# Editing an antibody Fv against an ankyrin domain protein

The target, an ankyrin domain protein: MSRIQNNIKQGYTRDFIRAICNSDNDAVLEYLQNGVSATKEAMGTLPIIYAINHNNFGAILLLLKYGATLEKDYLEYGVKSNKEALEFLTILLK

The starting Fv, numbered sequentially along each chain: VH: QVQLQQSGPRLVRPSQTLSLTCAISGDSVRNLNVKWSWIRQSPSRGLEWLGRTWLVSTVSNYYAVSVKSRITVNPDTSRNQFTLQLNSVTPEDTALYYCARIAPVYDPDTYFDYWGQGTLVTVSS VL: QSALTQPASVSGSPGQSITISCTGTSSDVEDLEDLSWYQQHPDKAPKVLLYDVSKRPSGVSSRFSGSKSGNTASLTISGLQAEDQADYHCSSFTESNRWVFGGGTKLTVL

In silico complex, binder last:
């Protein structure tokens, strides 16, 4: 049993969030493929907010593919000091 | 500089609702990257986390299991503050109550970086 | 009854190093990777010393250091000073999106 499959079985979401924060998008994809929620709070916030704050654009796209949504409030309050994320999200919301 | 200023009554009768307010300066209750929390302290239980509110498109709240049937924490965007309501209090709810900010989420590990001054609430007849 | 267990008190002399332990006693906190430490002087709010076991926020003295081994985290205070006399609390953030605190440790500087 892989480390990812064992973490999911034990309910650990820390490593999923750390994978997002560290841009380990192969692990992010494996977590998502094994049923980790793209939409539920993990480690105190939404997975997509971690991806935005770390400029992990690959994870943003993966999370969207697995059902996450982009809310306009993220542009106003979550990302306004991060020009790269703001530009990326502006293109996606067109 | 972030500052948290608490207000509310110091004496509450048993069976009533305890209500406290935490006013925020130097930050916004709408700040998506932080969360807002209530913590209490008593000699018998030490520090006890009660709950937190997070204003993310909608309000998202988590409460300690021990109080979740009686507690509500609400953001108030118009006054830039957040509140605690604890229903049906008993003398066991007597404690020093703190509001606190949960630090910005850049890593999955978080902590309480700013605290209010504390409000001692006594629950007695 | 806390999921995090601390000694009730520790003591040391000025200039010495002391260590305060925090042990996870349930599966929710067994990992201790989300552990933080707070210092609290009498009649004051707690102040964060360390987060993520060993990281210091800006403005915290390097005399405060943290480590873990197994299910026990340790706060070490080197070069003990009179103003270090305070209560010390460990805290962990759990997979259920909730916080727990240890029972607290009173440090006496002799």
């Amino acid at each position: 049993m892989s480390r990812i499959q064992n973490n999911i079985k034990q309910g650990y979401t820390r490593d999923f969030i750390r994978a997002i924060c560290n841009s380990d998008n192969d692990a992010v994809l494996e977590y998502l493929q094994n049923g980790v929620s793209a939409t539920k709070e993990a480690m105190g916030t939404l997975p997509i907010i971690y991806a935005i704050n770390h400029n992990n654009f690959g994870a943003i796209l993966l999370l969207l593919k697995y059902g996450a949504t982009l809310e306009k409030d993220y542009l106003e309050y979550g990302v306004k000091s991060n020009k790269e994320a703001l530009e990326f999200l502006t293109i996606l919301l067109k | 500089q972030v500052q948290l200023q608490q207000s509310g009554p110091r004496l509450v009768r048993p069976s009533q609702t305890l209500s406290l307010t935490c006013a925020i300066s130097g930050d916004s209750v709408r700040n998506l990257n932080v969360k807002w929390s209530w913590i209490r302290q008593s000699p018998s239980r030490g520090l006890e986390w009660l709950g937190r509110t997070w204003l993310v498109s909608t309000v998202s709240n988590y409460y300690a299991v021990s109080v979740k049937s009686r507690i509500t924490v609400n953001p108030d965007t118009s006054r830039n503050q957040f509140t605690l309501q604890l229903n049906s209090v008993t003398p066991e709810d007597t404690a020093l109550y703190y509001c606190a900010r949960i630090a910005p989420v850049y890593d999955p590990d978080t902590y309480f970086d700013y605290w209010g001054q504390g409000t001692l609430v006594t629950v007695s007849s | 009854q806390s999921a995090l267990t601390q000694p009730a008190s520790v003591s040391g002399s000025p200039g010495q190093s002391i260590t305060i332990s925090c042990t996870g006693t349930s599966s929710d906190v067994e990992d201790l990777e989300d552990l933080s430490w707070y210092q609290q002087h009498p009649d004051k709010a707690p102040k964060v010393l360390l987060y993520d076991v060993s990281k210091r926020p800006s403005g915290v003295s390097s005399r405060f250091s943290g480590s873990k081994s197994g299910n026990t985290a340790s706060l070490t205070i080197s070069g003990l000073q009179a103003e270090d006399q305070a209560d010390y609390h460990c805290s962990s953030f759990t997979e259920s999106n909730r916080w727990v605190f240890g029972g607290g440790t009173k440090l006496t500087v002799l």

Every structure and binding outcome here is computed rather than measured.

## Heavy-chain leucine 32 to valine

Is predicted binding enhanced by the valine candidate? No, it is essentially unaltered, so the starting design remains the reference, the best design so far.

In CDR-H1, Leu32 rests against target Tyr74, Tyr77 and Gly78. The shorter valine trades Tyr77 for Ile49, plausibly an even exchange of hydrophobic contact. Light-chain Glu95 also loses touch with target Tyr12.

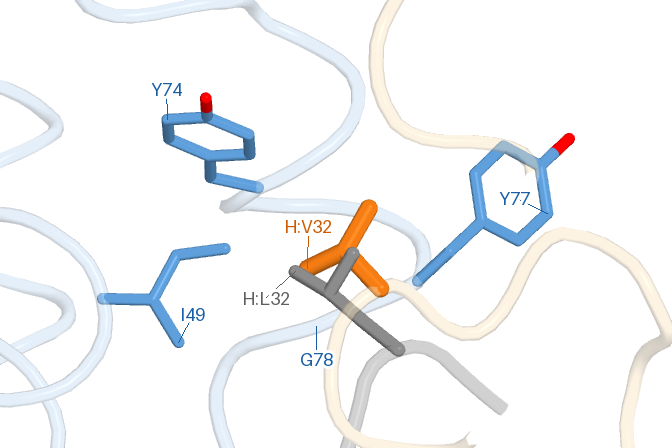
Heavy-chain leucine 32 (gray) to valine (orange), with target Ile49, Tyr74, Tyr77 and Gly78 in blue. Here and below, any dashes link polar atoms that lie close in one sampled model; the description keeps to bonds found in a majority of the models.

## Light-chain aspartate 31 to serine

Is binding lost with serine here? No, it is predicted to be preserved, and the reference stays.

Neither residue makes steady target contact from this CDR-L1 position, which may explain why the charge seems dispensable.

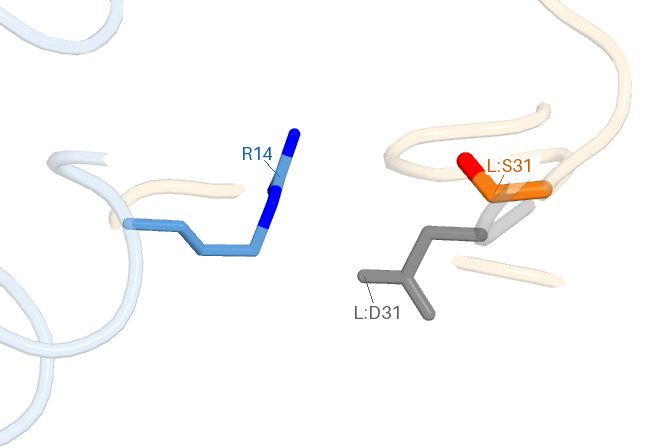
Light-chain aspartate 31 to serine, with target Arg14.

## Heavy-chain leucine 32 to isoleucine and tyrosine 106 to serine

In which direction does this pair shift affinity? Upward; predicted affinity rises, and this candidate becomes the reference.

Ile32 keeps leucine's contacts and adds a backbone-to-backbone hydrogen bond with target Tyr77. In CDR-H3, Ser106 retains the backbone hydrogen bond to target His54, which needs no aromatic ring. The beta-branched isoleucine may settle its loop against the target, but neither edit is tested alone.

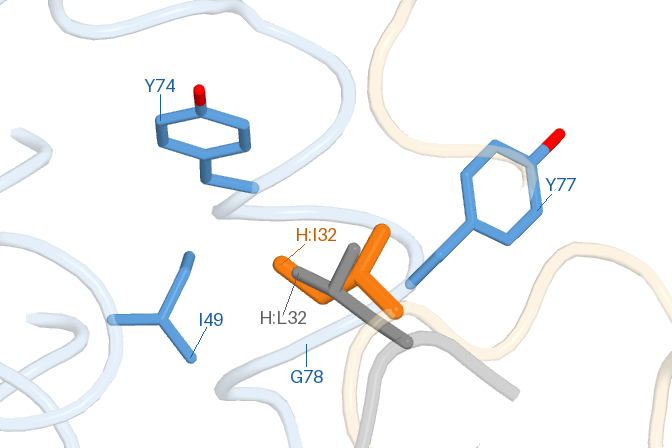
Heavy-chain leucine 32 to isoleucine, with target Ile49, Tyr74, Tyr77 and Gly78.

## Light-chain asparagine 97 to leucine

What happens to affinity when this leucine is introduced? Predicted affinity falls, and the edit is dropped.

Asn97, in CDR-L3, hydrogen-bonds to the backbone of target Gly44. Leucine lies against target Glu41 and Met43 instead, but its side chain cannot form that bond. This target loop appears to prefer a polar partner here.

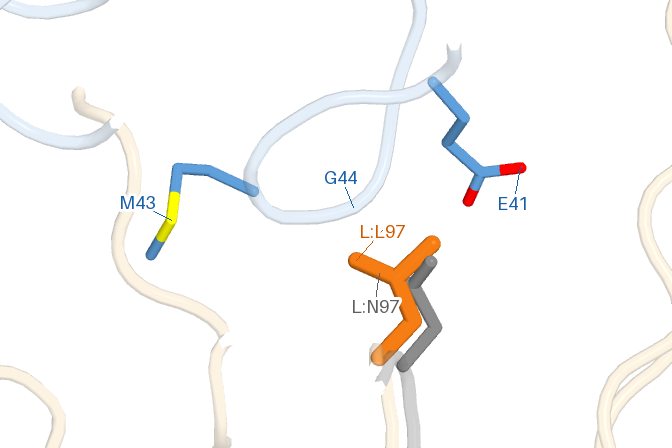
Light-chain asparagine 97 to leucine, with target Glu41, Met43 and Gly44.

## Heavy-chain threonine 110 to tryptophan

Is predicted binding enhanced by the tryptophan candidate? No, it is essentially unaltered, and the reference keeps threonine.

Thr110, in CDR-H3, has no lasting target contact. Tryptophan reaches target Gly44 and hydrogen-bonds to the Met43 backbone. Meanwhile, heavy-chain Arg30 and Ile32 lose their hydrogen bonds to target Tyr77, and Arg30 its salt bridge to Asp73. Gains and losses may cancel.

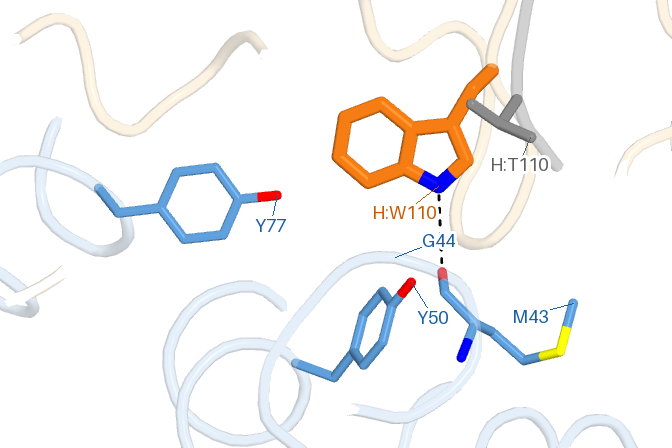
Heavy-chain threonine 110 to tryptophan, with target Met43, Gly44, Tyr50 and Tyr77.

## Heavy-chain asparagine 31 to leucine and serine 60 to tyrosine

Is binding lost with these edits? Yes, predicted binding declines, and neither is kept.

Position 31 in CDR-H1 only grazes target Tyr77 either way. In CDR-H2, Ser60 hydrogen-bonds to target Glu41, whereas the bulky tyrosine leans on Leu46. Losing that bond is a plausible cause, though the edits are not separated.

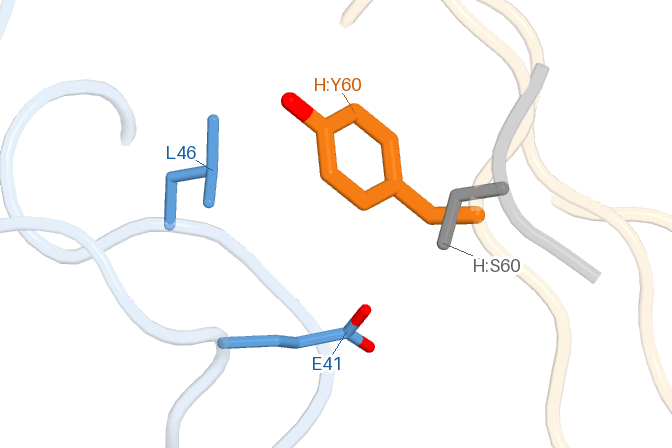
Heavy-chain serine 60 to tyrosine, with target Glu41 and Leu46.

## Heavy-chain proline 104 to tryptophan; light-chain phenylalanine 93 to leucine

Which way does this pair move affinity? Downward; predicted affinity drops, so the reference stands.

In CDR-H3, Trp104 reaches target Ile49, Tyr50 and Asn53, where proline has no steady contact. In CDR-L3, Phe93 covers target Met43 and Gly44, but leucine meets only Met43. Heavy-chain Ile32 also loses its backbone bond to target Tyr77. Either edit could be responsible.

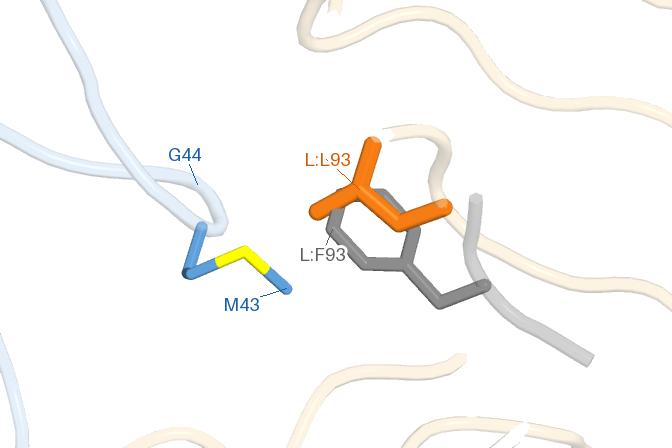
Light-chain phenylalanine 93 to leucine, with target Met43 and Gly44.

## Heavy-chain lysine 35 to alanine; light-chain aspartate 34 to glycine

What happens to affinity with both edits? Predicted affinity falls sharply, and both are discarded.

In the reference, Lys35 in CDR-H1 hydrogen-bonds to the target's Gly44 backbone and touches Thr45, while Asp34 in CDR-L1 forms a salt bridge with target Arg14. Alanine and glycine lack the groups for those bonds, which may matter, but the candidate cannot be placed reliably on the target, so its contacts are unknown.

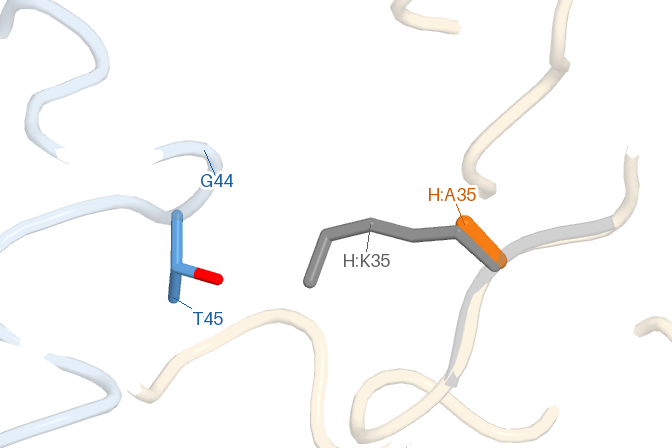
Heavy-chain lysine 35 to alanine, overlaid on the reference pose, with target Gly44 and Thr45.

## Heavy-chain isoleucine 32 to valine, serine 57 to threonine and serine 60 to aspartate; light-chain phenylalanine 93 to tyrosine

Is predicted binding enhanced by this combination? No, it is greatly diminished, and nothing carries forward.

In the reference, Ile32 sits against target Tyr74, Tyr77 and Gly78, Ser57 in CDR-H2 meets target Glu71, Ser60 bonds to target Glu41, and Phe93 covers target Met43 and Gly44. Aspartate could repel Glu41, but the modelled complex is too uncertain to show a cause.

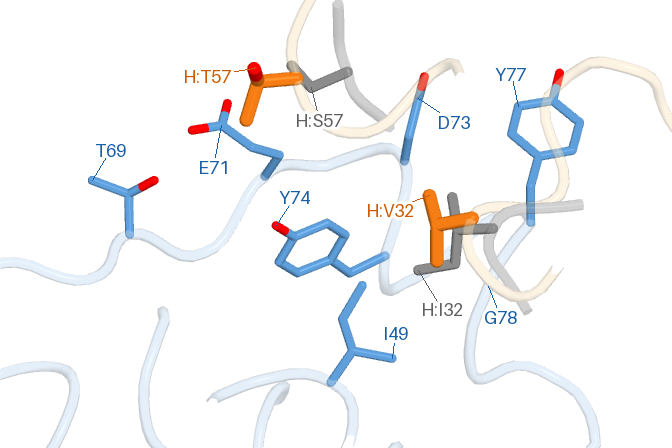
Heavy-chain isoleucine 32 to valine and serine 57 to threonine, with target residues including Glu71, Tyr74 and Tyr77.

## Heavy-chain lysine 35 to alanine and threonine 110 to tryptophan; light-chain aspartate 28 to glutamate and phenylalanine 93 to leucine

Is binding lost with this set? Yes, predicted binding declines steeply, leaving the reference in place.

Ala35 gives up lysine's hold on target Gly44 and Thr45, and Leu93 leaves target Met43 and Gly44, merely brushing Arg14. Trp110 reaches target Met43, while position 28 in CDR-L1 stays out of steady contact. A looser fit around the target's Gly44 loop may contribute, though no edit is isolated.

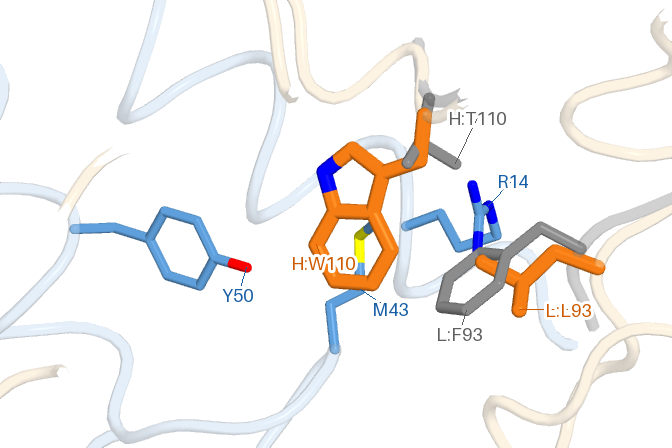
Light-chain phenylalanine 93 to leucine and heavy-chain threonine 110 to tryptophan, with the reference overlaid on the new pose beside target Arg14, Met43 and Tyr50.

## Heavy-chain aspartate 107 to glycine

In which direction does glycine shift affinity? Upward; predicted affinity rises, making this the new reference.

Asp107, in CDR-H3, only skims target Tyr50 and His54, and glycine skims those and Cys21. The clearer gains lie elsewhere: light-chain Phe93 forms a backbone hydrogen bond to target Arg14, and light-chain Glu95 bonds to target Thr13 and touches Met43. Removing the charge or freeing the backbone may let the Fv seat better.

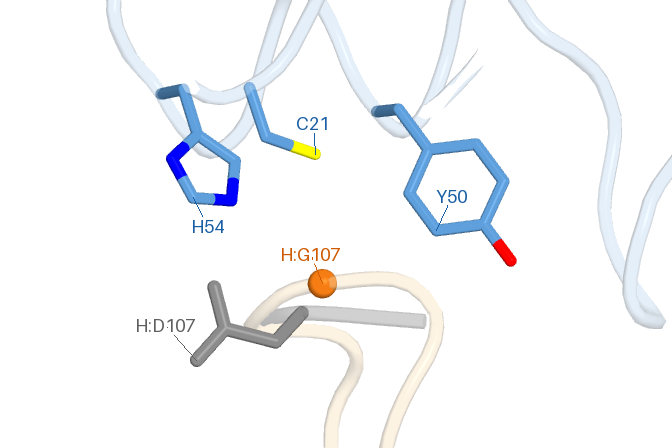
Heavy-chain aspartate 107 to glycine, with target Cys21, Tyr50 and His54.

## Heavy-chain lysine 35 to asparagine; light-chain threonine 94 to phenylalanine

What happens to affinity when this pair is introduced? Predicted affinity falls, and neither edit is retained.

Asn35 preserves the hydrogen bond to the target's Gly44 backbone but no longer reaches Thr45. In CDR-L3, Phe94 loses threonine's faint contact with target Met43. Light-chain Asn97 also loses its bond to target Gly44, suggesting that one or both edits disturb the fit around this loop.

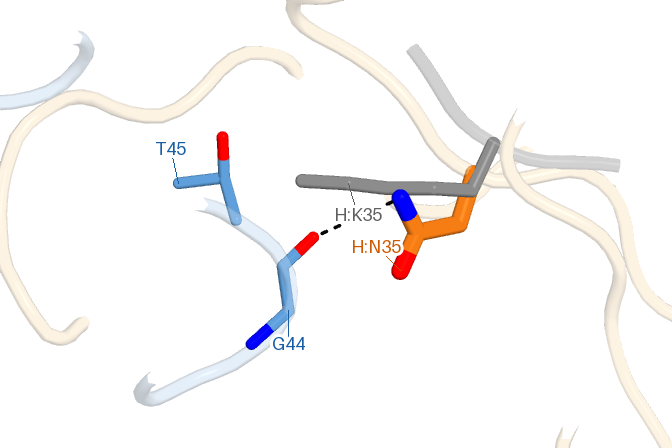
Heavy-chain lysine 35 to asparagine, with target Gly44 and Thr45.

## Heavy-chain threonine 110 to tryptophan, alongside Gly107

Is predicted binding enhanced by tryptophan in this setting? No, it is greatly diminished, and the reference is unchanged.

Unlike threonine, Trp110 presses against target Met43 and Gly44, but now without the hydrogen bond it makes in its first candidate. Heavy-chain Ile32 loses its backbone bond to target Tyr77, and heavy-chain Ser57 and Val105 part from target Glu71 and Thr45. The same edit is roughly neutral alongside Asp107, so its effect appears to depend on the surrounding loop.

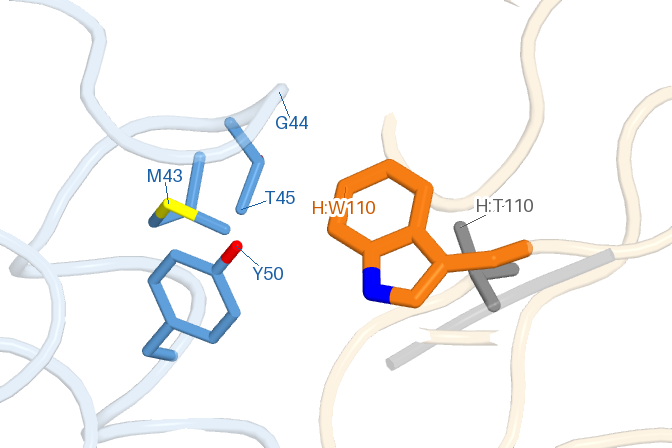
Heavy-chain threonine 110 to tryptophan, with target Met43, Gly44, Thr45 and Tyr50.

## Heavy-chain isoleucine 102 to threonine and glycine 107 to aspartate; light-chain glutamate 30 to glycine and aspartate 34 to leucine

Is binding lost with these edits? Yes, predicted binding declines, and all are set aside.

Positions 102 in CDR-H3 and 30 in CDR-L1 lack steady target contact before and after. Leu34 exchanges a glancing contact with target Arg14 for packing against Met43. Asp107 skims the same residues as glycine but reverses an earlier predicted gain, a possible cause. The contacts themselves explain little.

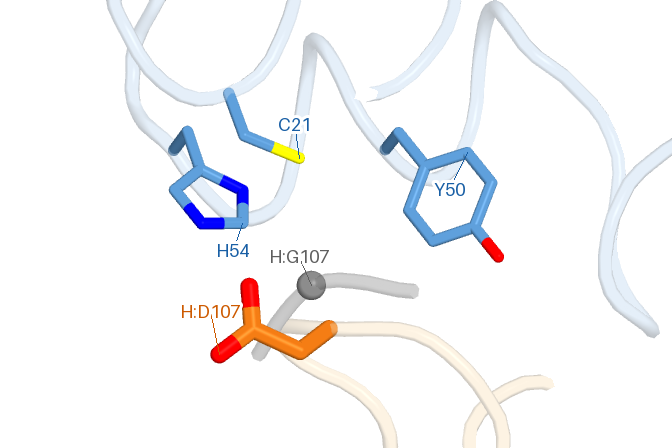
Heavy-chain glycine 107 to aspartate, with target Cys21, Tyr50 and His54.

## Heavy-chain lysine 35 to leucine, tryptophan 54 to tyrosine, proline 104 to tryptophan and threonine 110 to tryptophan

Which way does this combination shift affinity? Upward; predicted affinity rises, and all four edits enter the reference.

Leu35 surrenders lysine's bond to target Gly44 and its contact with Thr45. Trp110 now lies against both and hydrogen-bonds to target Tyr50 and the Met43 backbone. In CDR-H2, Tyr54 gives up target Leu46 and Ile49 but adds a hydrogen bond to Thr45. Trp104 gains contact with target Asn53 and His54.

Smaller residues at 35 and 54 may make room for Trp110, although no single edit can take the credit.

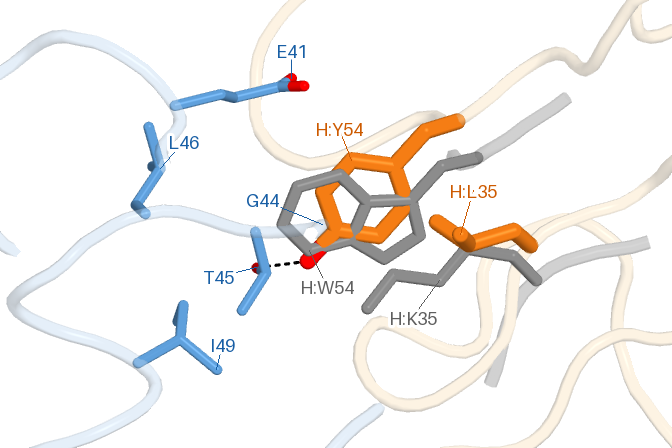
Heavy-chain tryptophan 54 to tyrosine and lysine 35 to leucine, with target Glu41, Gly44, Thr45, Leu46 and Ile49.

## Heavy-chain asparagine 33 to phenylalanine, valine 56 to serine and glycine 107 to serine; light-chain tryptophan 99 to tyrosine

What happens to affinity with this set? Predicted affinity falls sharply, and the reference holds.

In CDR-H1, Phe33 replaces asparagine's hydrogen bonds to target Asn53 and Gly78 with nonpolar contact. In CDR-H2, Ser56 leaves the patch that valine covers, target Leu46, Ile49 and Tyr74. Ser107 still bonds to target His54, and position 99 in CDR-L3 has no steady contact either way. The losses at 33 and 56 are plausible causes, untested separately.

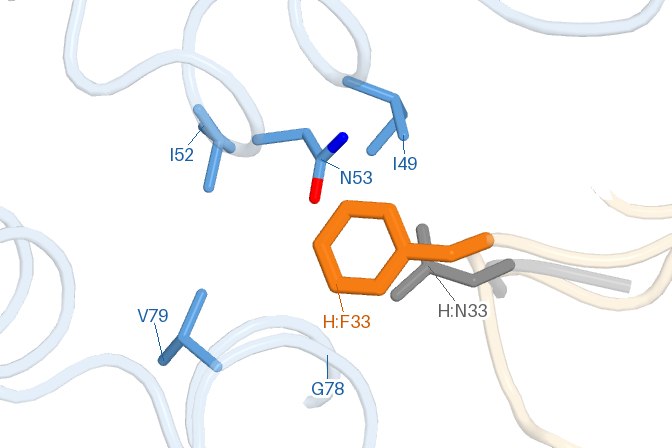
Heavy-chain asparagine 33 to phenylalanine, with target residues including Ile49, Asn53 and Gly78.

## What the predictions favor

The best design overall: VH: QVQLQQSGPRLVRPSQTLSLTCAISGDSVRNINVLWSWIRQSPSRGLEWLGRTYLVSTVSNYYAVSVKSRITVNPDTSRNQFTLQLNSVTPEDTALYYCARIAWVSGPDWYFDYWGQGTLVTVSS VL: QSALTQPASVSGSPGQSITISCTGTSSDVEDLEDLSWYQQHPDKAPKVLLYDVSKRPSGVSSRFSGSKSGNTASLTISGLQAEDQADYHCSSFTESNRWVFGGGTKLTVL

It carries heavy-chain Ile32, Leu35, Tyr54, Trp104, Ser106, Gly107 and Trp110 with the original light chain, and is predicted to bind far better than the start.

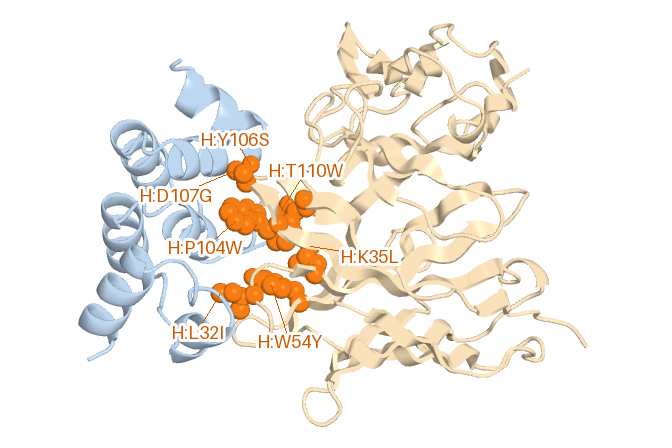
The final complex, with the target pale blue, the binder pale orange and side chains that differ from the start as orange spheres.

Across the target's Leu46, Ile49, Tyr74 and Tyr77 patch, the predictions favor branched hydrophobic residues, heavy-chain Ile32 and Val56, bordered by hydrogen-bonding Arg30 and Asn33. Target charges meet complementary partners: heavy-chain Arg52 and the small hydroxyl of Ser60 at Glu41, and acidic light-chain Glu95 and Glu33 at Arg14 and Arg18.

The target loop from Met43 to Thr45 suits aromatic rings and hydrogen-bond donors, supplied by light-chain Phe93 and Asn97 and heavy-chain Tyr54 and Trp110. Near target His54, glycine is favored over aspartate at heavy-chain 107. Heavy-chain Trp104 and Trp110 are favored only as a group with Leu35 and Tyr54.

The predictions argue against replacing light-chain Asn97 with leucine and against adding heavy-chain Trp110 alone. Less certainly, because these edits come in groups, they discourage bulk at heavy-chain 33, bulk or negative charge at heavy-chain 60, alanine at heavy-chain 35 and replacing light-chain Phe93.